# Mutating a nanobody against the Candida PBDC1 homolog

The target is the PBDC1 homolog from Candida, or possibly one domain of that protein. The site spans a helix bearing hydrophobic side chains and an adjoining loop with both hydrophobic and polar residues.

Target sequence: MSEFIVGGQAIDPEKAENMEEIEMQFAVKAVHQAETYWSLLEKVPGSQLRLTKYDDDIFSKLLLDFPEFKEKSAAASINEDEMKSSQGKAKWRSFIESFSDIEEFNFGTLLRLKADQEYGQDTTMFAVRMQFYAIEIARNRYGLNDWIYESAKKNAEK

Starting nanobody: QVQLQESGGGLVQAGGSLRLSCAASGSGFRRMTMDWDRQAPGKQRELVATIDSYGSTDYADSVKGRFTISRDNAKNTVYLQMNSLKPEDTAVYYCNAILPLAGGYEADYWGQGTQVTVSS

Computed backbone of the complex, before any changes:
Amino acid sequence: MSEFIVGGQAIDPEKAENMEEIEMQFAVKAVHQAETYWSLLEKVPGSQLRLTKYDDDIFSKLLLDFPEFKEKSAAASINEDEMKSSQGKAKWRSFIESFSDIEEFNFGTLLRLKADQEYGQDTTMFAVRMQFYAIEIARNRYGLNDWIYESAKKNAEK
Amino acid sequence: QVQLQESGGGLVQAGGSLRLSCAASGSGFRRMTMDWDRQAPGKQRELVATIDSYGSTDYADSVKGRFTISRDNAKNTVYLQMNSLKPEDTAVYYCNAILPLAGGYEADYWGQGTQVTVSS
Repeated sequence: MSEFIVGGQAIDPEKAENMEEIEMQFAVKAVHQAETYWSLLEKVPGSQLRLTKYDDDIFSKLLLDFPEFKEKSAAASINEDEMKSSQGKAKWRSFIESFSDIEEFNFGTLLRLKADQEYGQDTTMFAVRMQFYAIEIARNRYGLNDWIYESAKKNAEK
Repeated sequence: QVQLQESGGGLVQAGGSLRLSCAASGSGFRRMTMDWDRQAPGKQRELVATIDSYGSTDYADSVKGRFTISRDNAKNTVYLQMNSLKPEDTAVYYCNAILPLAGGYEADYWGQGTQVTVSS
């Protein structure tokens, strides 16, 4: 498997946690999706992006099920251990299944642990698509991803 | 970056007409879906009319038969012709542009709004 570059960092899907060869193919798709999303954040401020037709519903449900996300800090830095805990998995499963009519709602994707960092092996976790939507919609609505656009604009001017 | 500038609002008597314009700067107008939304004091913003990149239109029930949305791609401008105006149409009218992006994502742009006041 070839390595992938997202945000200037190499991601090796063969080193992804809990990967079997079938899950390796899903990891490649997840990296491609992350590359597409990062490219868009560089071209459009995150606060001006819609990720789905259902962004309002997803954000409302996030704040209902996880009231801590009313604070920017919860979206800014994700606690991976809490998400993967027994209690965290149960809460997120319930959240995810409430959106089962959304295409690809349960697919694997890549999520940055902190909004102020680029994708990289030490800054990225695998997540379910609905977790990615919920957290990235919150990050975008809170303006936490706009720096990516501003950085890309500054670099293009050099 | 797309900027939207509304114009054409004002004060009009019930039964009268107004035409709103929204000029878009930047690239991509031909691919955009263009909406007019409105927000009356104390109420939530509501979709009034939409026109897609192919020219297909749709309207809120409250304005069907009275309002017409249209677009001029050569001028990067969308219009809302408002006829048979009622006091209930009084609101700030906003232009909204939705630009499709790769991967099923969209960019969402808003104008500053223009006031429409319909007196009885």

Numbering runs sequentially along each chain rather than following an antibody scheme. All structures and outcomes here are computed predictions, and none comes from an experiment.

The starting nanobody, the first running best, meets the target mainly through its CDR3 loop. Its Leu101 and Tyr105 lie against the target's helix, while residues 106 to 109 follow the target's loop.

## L101V, G103D, G104S and Y105F

The candidate carrying L101V, G103D, G104S and Y105F is predicted to be deleterious. In the running best, Leu101 rests on target Leu40, and Tyr105 contacts target Tyr37, Leu40 and Leu51 while hydrogen-bonding to Gln33. Valine shortens the reach, phenylalanine lacks the hydroxyl, and two flexible glycines disappear. No reliable pose emerges to separate these effects.

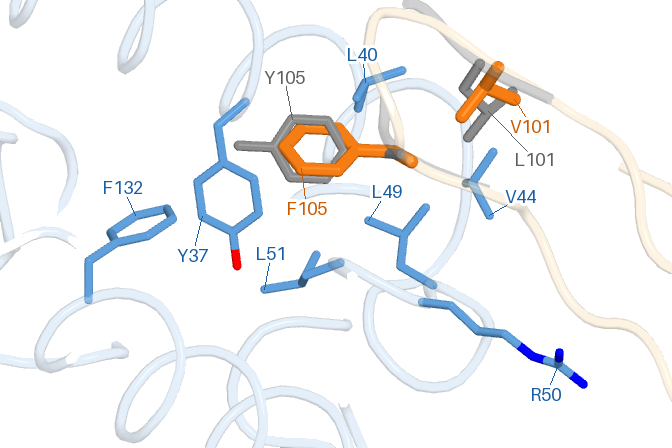
Y105F and L101V near target Tyr37, Leu40 and Leu51, with old side chains gray, new ones orange and target residues blue. The close-ups each come from a single predicted structure, whose polar contacts are dashed; some don't hold up in repeat predictions, and the text doesn't count them.

## L101G and D108E

L101G with D108E is inferior by the score. Glycine removes the side chain covering target Leu40, while glutamate lengthens the acid that forms a salt bridge with target Arg50. The placement becomes uncertain, so the new contacts are unknown.

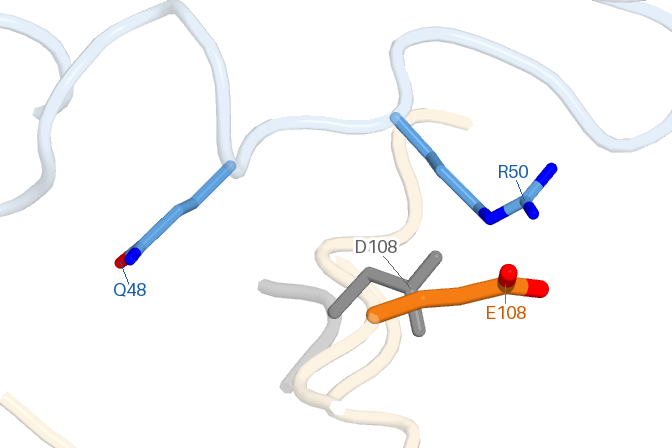
D108E overlaid on the earlier pose, beside target Gln48 and Arg50.

## Y105S and D108F

Together, Y105S and D108F are expected to reduce affinity. Serine gives up the ring lying on the target's hydrophobic patch, and phenylalanine cannot pair electrostatically with target Arg50. Either loss could explain the lack of a dependable pose.

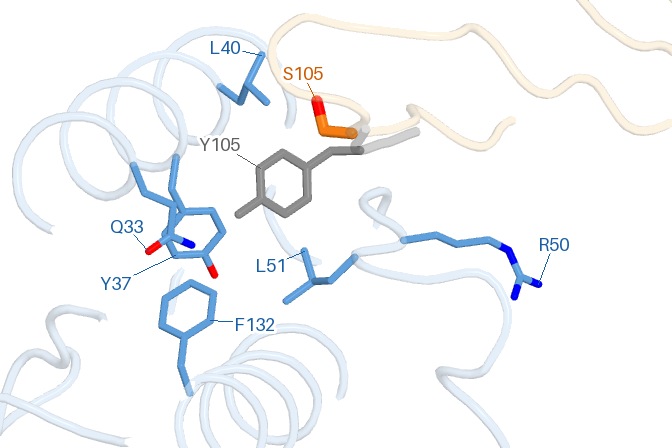
Y105S superimposed on the earlier pose, near target Tyr37, Leu40 and Leu51.

## E106G and D108E

The pair E106G and D108E is predicted to be beneficial and enters the running best. Gly106 keeps the backbone hydrogen bond to target Arg50, which needs no side chain. Glu108 preserves the backbone bond to target Gln48, plus the packing and salt bridge with Arg50.

Elsewhere, binder Gln1 loses its hydrogen bond to target Tyr149, and binder Tyr109 leaves target Gln48. These contacts do not explain the gain, though glycine may let the loop settle more comfortably.

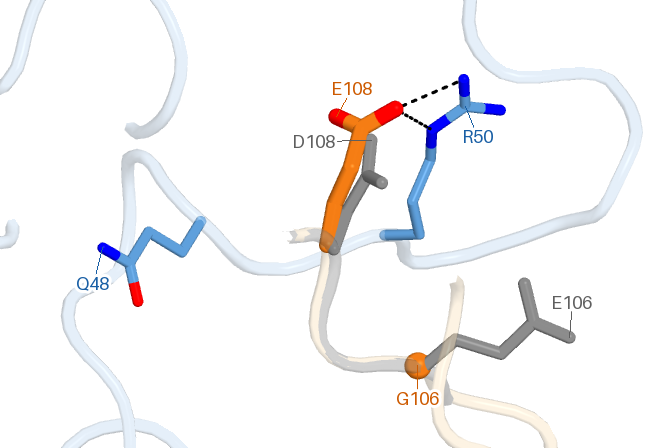
D108E and E106G alongside target Gln48 and Arg50.

## D35E and A107K

Adding D35E and A107K is expected to enhance affinity, and both are carried forward. In CDR1, Asp35 had no stable target contact, whereas the longer Glu35 reaches target Arg50 to form a salt bridge. Lys107 lies against target Val44, as alanine did.

Framework Arg45 also gains a salt bridge with target Asp56. The new attractions plausibly outweigh the like charges now close together: binder Asp37 with target Asp56, and binder Arg45 with target Arg141.

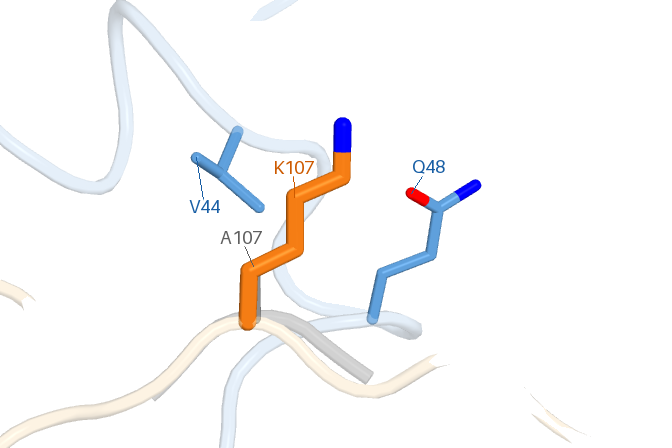
A107K next to target Val44 and Gln48.

## L101V, Y105R, G106L and K107M

L101V, Y105R, G106L and K107M make a candidate far inferior by the score. Arginine brings charge to the position facing target Leu40 and Leu51, while the neighbors that contacted target Leu40, Arg50 and Val44 also change. Without a trustworthy pose, no single cause stands out.

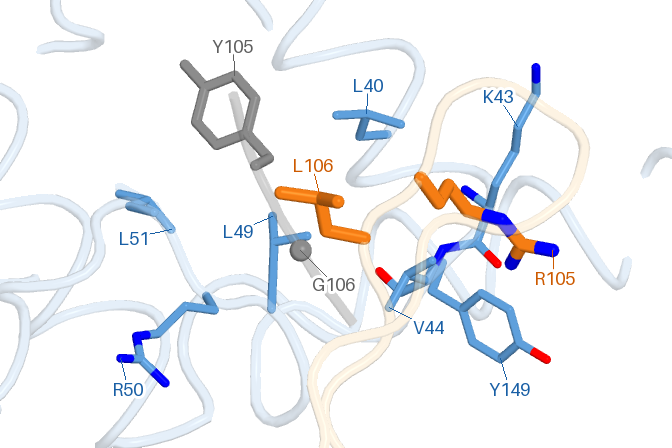
Y105R and G106L placed on the earlier pose, near target Leu40, Arg50 and Leu51.

## I98V, A102I, Y105G and E108D

A large reduction in affinity is expected from I98V, A102I, Y105G and E108D. Binder positions 98 and 108, both against target Arg50, get shorter, and the alanine grazing target Thr36 and Leu40 gets bulkier. Losing the Tyr105 ring is a likely contributor, but the complex is too uncertain to confirm it.

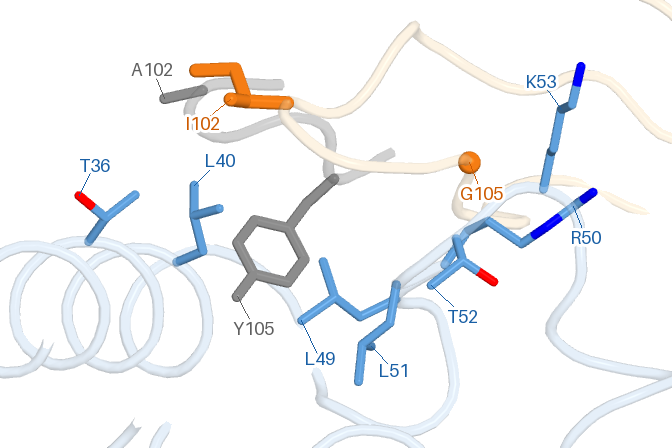
Y105G and A102I mapped onto the earlier pose, near target Thr36, Leu40 and Leu51.

## I98V and G103V

I98V plus G103V is predicted to be strongly deleterious. Valine trims the side chain resting on target Arg50 and adds a branched group where Gly103 only brushed target Thr36. Such branching restricts the backbone, which may disturb CDR3, and no clear pose results.

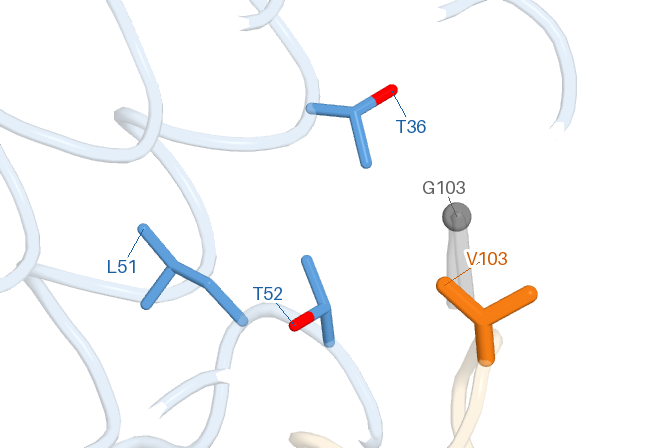
G103V overlaid on the earlier pose, near target Thr36 and Leu51.

## E35D and G106E

Restoring two starting residues, E35D and G106E, is far inferior by the score. Both positions contacted target Arg50, one through charge and one through backbone. The variant cannot be placed reliably, suggesting that at least one of the earlier mutations matters in this background.

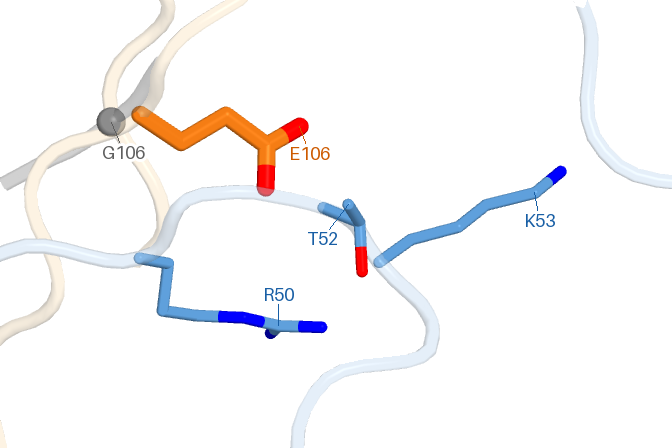
G106E near target Arg50, Thr52 and Lys53.

## E35Y, G103S, Y105M and G106W

The combination E35Y, G103S, Y105M and G106W is expected to reduce affinity sharply. It removes an acid paired with target Arg50, swaps the ring on the hydrophobic patch for a flexible chain, and replaces two glycines. Its binding mode is unresolved.

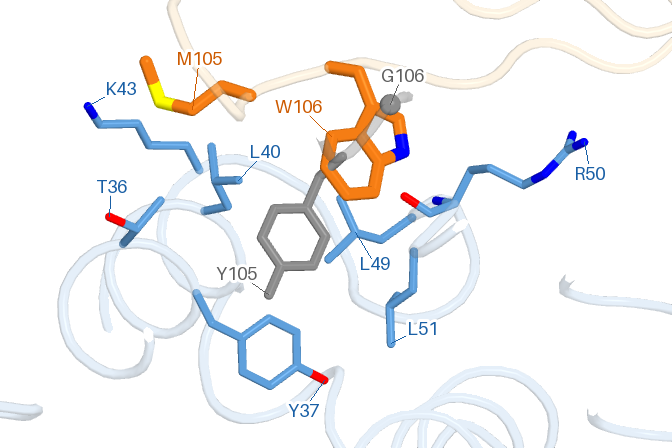
Y105M and G106W set onto the earlier pose, near target Tyr37, Leu40 and Arg50.

## I98D, G106D, K107E and E108L

With I98D, G106D, K107E and E108L, the prediction is highly deleterious. Acids replace the residues contacting target Arg50 and Val44 at binder positions 98, 106 and 107, while position 108 loses its charge. No credible pose appears, so simply adding negative charge near an arginine seems insufficient.

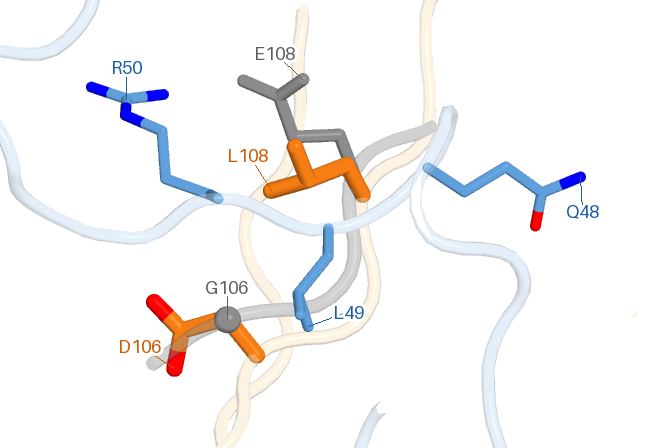
E108L and G106D superimposed on the earlier pose, beside target Gln48, Leu49 and Arg50.

## E35K and E108Y

E35K with E108Y is much inferior by the score. Tyr108 retains the backbone bond to target Gln48 and lies against target Gln48, Leu49 and Arg50, and binder Lys107 now touches Gln48 too. However, Lys35 finds no lasting contact, and the salt bridges to target Arg50 vanish.

Binder Arg45 also loses its bridge to target Asp56, although the like-charge pairs go with it. Extra packing apparently cannot make up for the lost attractions.

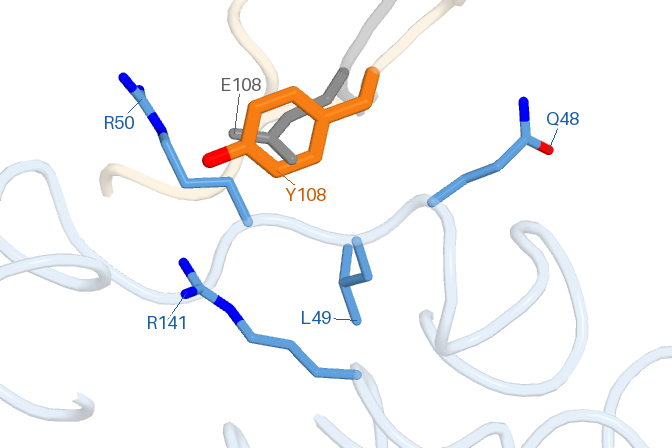
E108Y with target Gln48, Leu49, Arg50 and Arg141.

## Y105I and G106H

Y105I and G106H are expected to lower affinity greatly. Isoleucine is hydrophobic but lacks the broad face that tyrosine presented to the target helix, and histidine adds bulk beside the backbone bond to target Arg50. The modelled placement is unreliable.

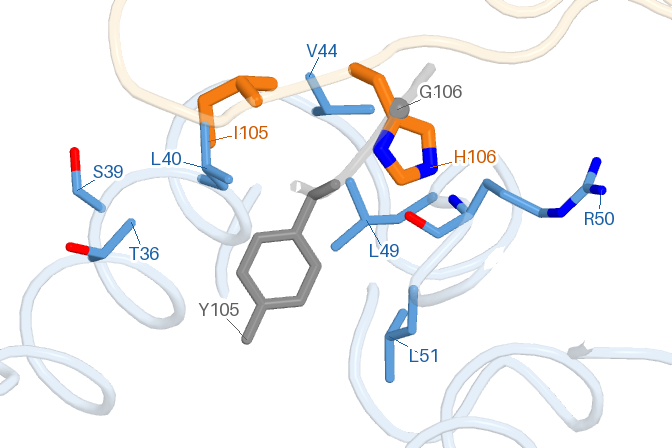
Y105I and G106H overlaid on the earlier pose, near target Leu40, Arg50 and Leu51.

## E35D, I98E, G106A and E108V

The set E35D, I98E, G106A and E108V is predicted to be severely deleterious. Every mutated position contacted target Arg50. Shortening one acid, removing another and charging a hydrophobic contact may dismantle that arrangement, though no firm pose shows how.

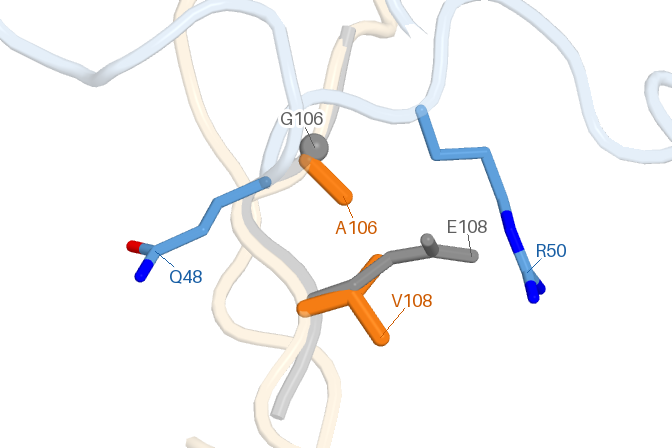
G106A and E108V beside target Gln48 and Arg50.

## Y105W and G106Y

Y105W combined with G106Y falls far below the running best by the score. Tryptophan keeps an aromatic ring at the position facing target Tyr37, Leu40 and Leu51, but both mutations add bulk. Crowding could be why no convincing pose is found.

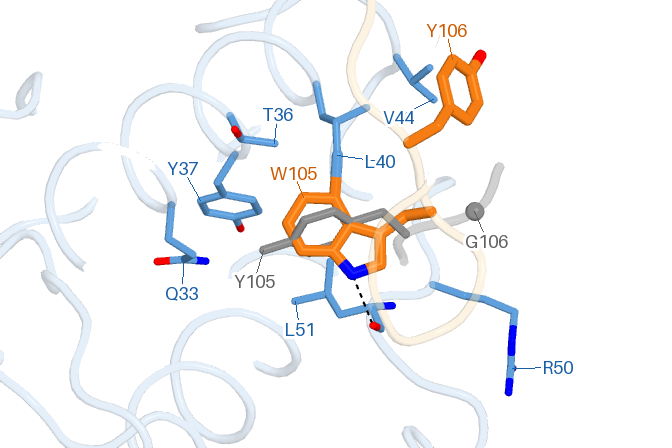
Y105W and G106Y near target Tyr37, Leu40, Arg50 and Leu51.

## L101Q and G104N

For L101Q and G104N, expected affinity drops steeply. Polar amides replace the leucine on target Leu40 and the glycine skimming target Leu51. They probably suit this hydrophobic surface poorly, but the pose is too doubtful to tell.

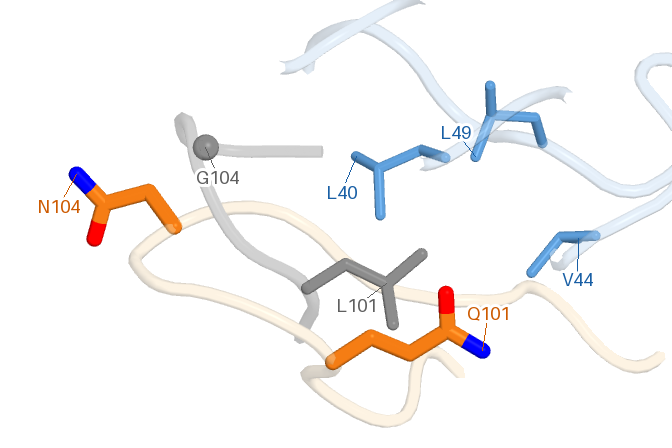
L101Q and G104N placed on the earlier pose, near target Leu40, Val44 and Leu49.

## Y54D, A102P, G103E and E108N

Y54D, A102P, G103E and E108N are jointly predicted to be beneficial and join the running best. Glu103 packs against target Thr36, which glycine scarcely reached, and framework Gln44 gains contact with target Leu63. Pro102 only grazes target Leu40 but may stiffen the loop. Position 54, in CDR2, has no persistent target contact before or after.

Asn108 keeps the backbone bond to target Gln48 while giving up the packing and salt bridge with Arg50, so that bridge appears dispensable here. No mutation can be credited alone.

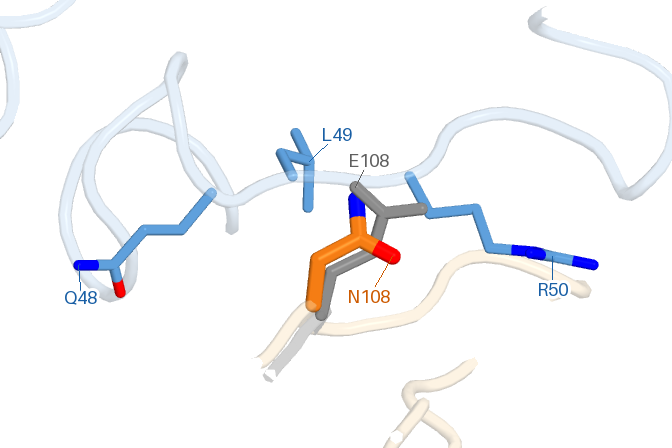
E108N beside target Gln48, Leu49 and Arg50.

## The overall best design

The best design carries D35E, Y54D, A102P, G103E, E106G, A107K and D108N relative to the start. It is far superior by the score, and its predicted interface is moderately confident.

Final nanobody: QVQLQESGGGLVQAGGSLRLSCAASGSGFRRMTMEWDRQAPGKQRELVATIDSDGSTDYADSVKGRFTISRDNAKNTVYLQMNSLKPEDTAVYYCNAILPLPEGYGKNYWGQGTQVTVSS

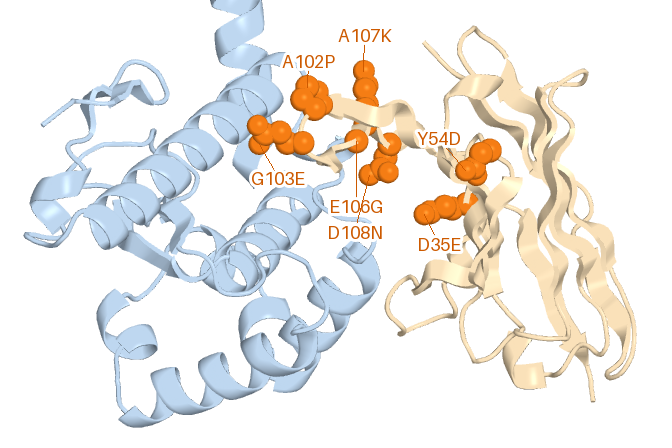
The final complex, with the target pale blue, the binder pale orange and side chains that differ from the start as orange spheres.

## What this target wants from a binder

The predictions favor hydrophobic cover for the target's helix: binder Leu101 on Leu40, and binder Tyr105 across Tyr37, Leu40 and Leu51. The tyrosine's initial hydrogen bond to target Gln33 is absent from the final interface, suggesting that its ring matters more.

Along the target's loop, they favor backbone hydrogen bonds from binder Gly106 to Arg50 and from binder position 108 to Gln48, with aspartate, glutamate or asparagine at 108. Target Arg50 is further held by a long acid at binder position 35 and by hydrophobic Ile98. Around this core, binder Glu103, Lys107 and Gln44 contact target Thr36, Val44 and Leu63 respectively, and binder Arg45 pairs with target Asp56.

The predictions argue against replacing binder Ile98, Leu101, Gly104 or Tyr105, restoring a side chain at 106, or giving up Glu35. Because every candidate combines mutations, these cautions are patterns across candidates rather than isolated effects.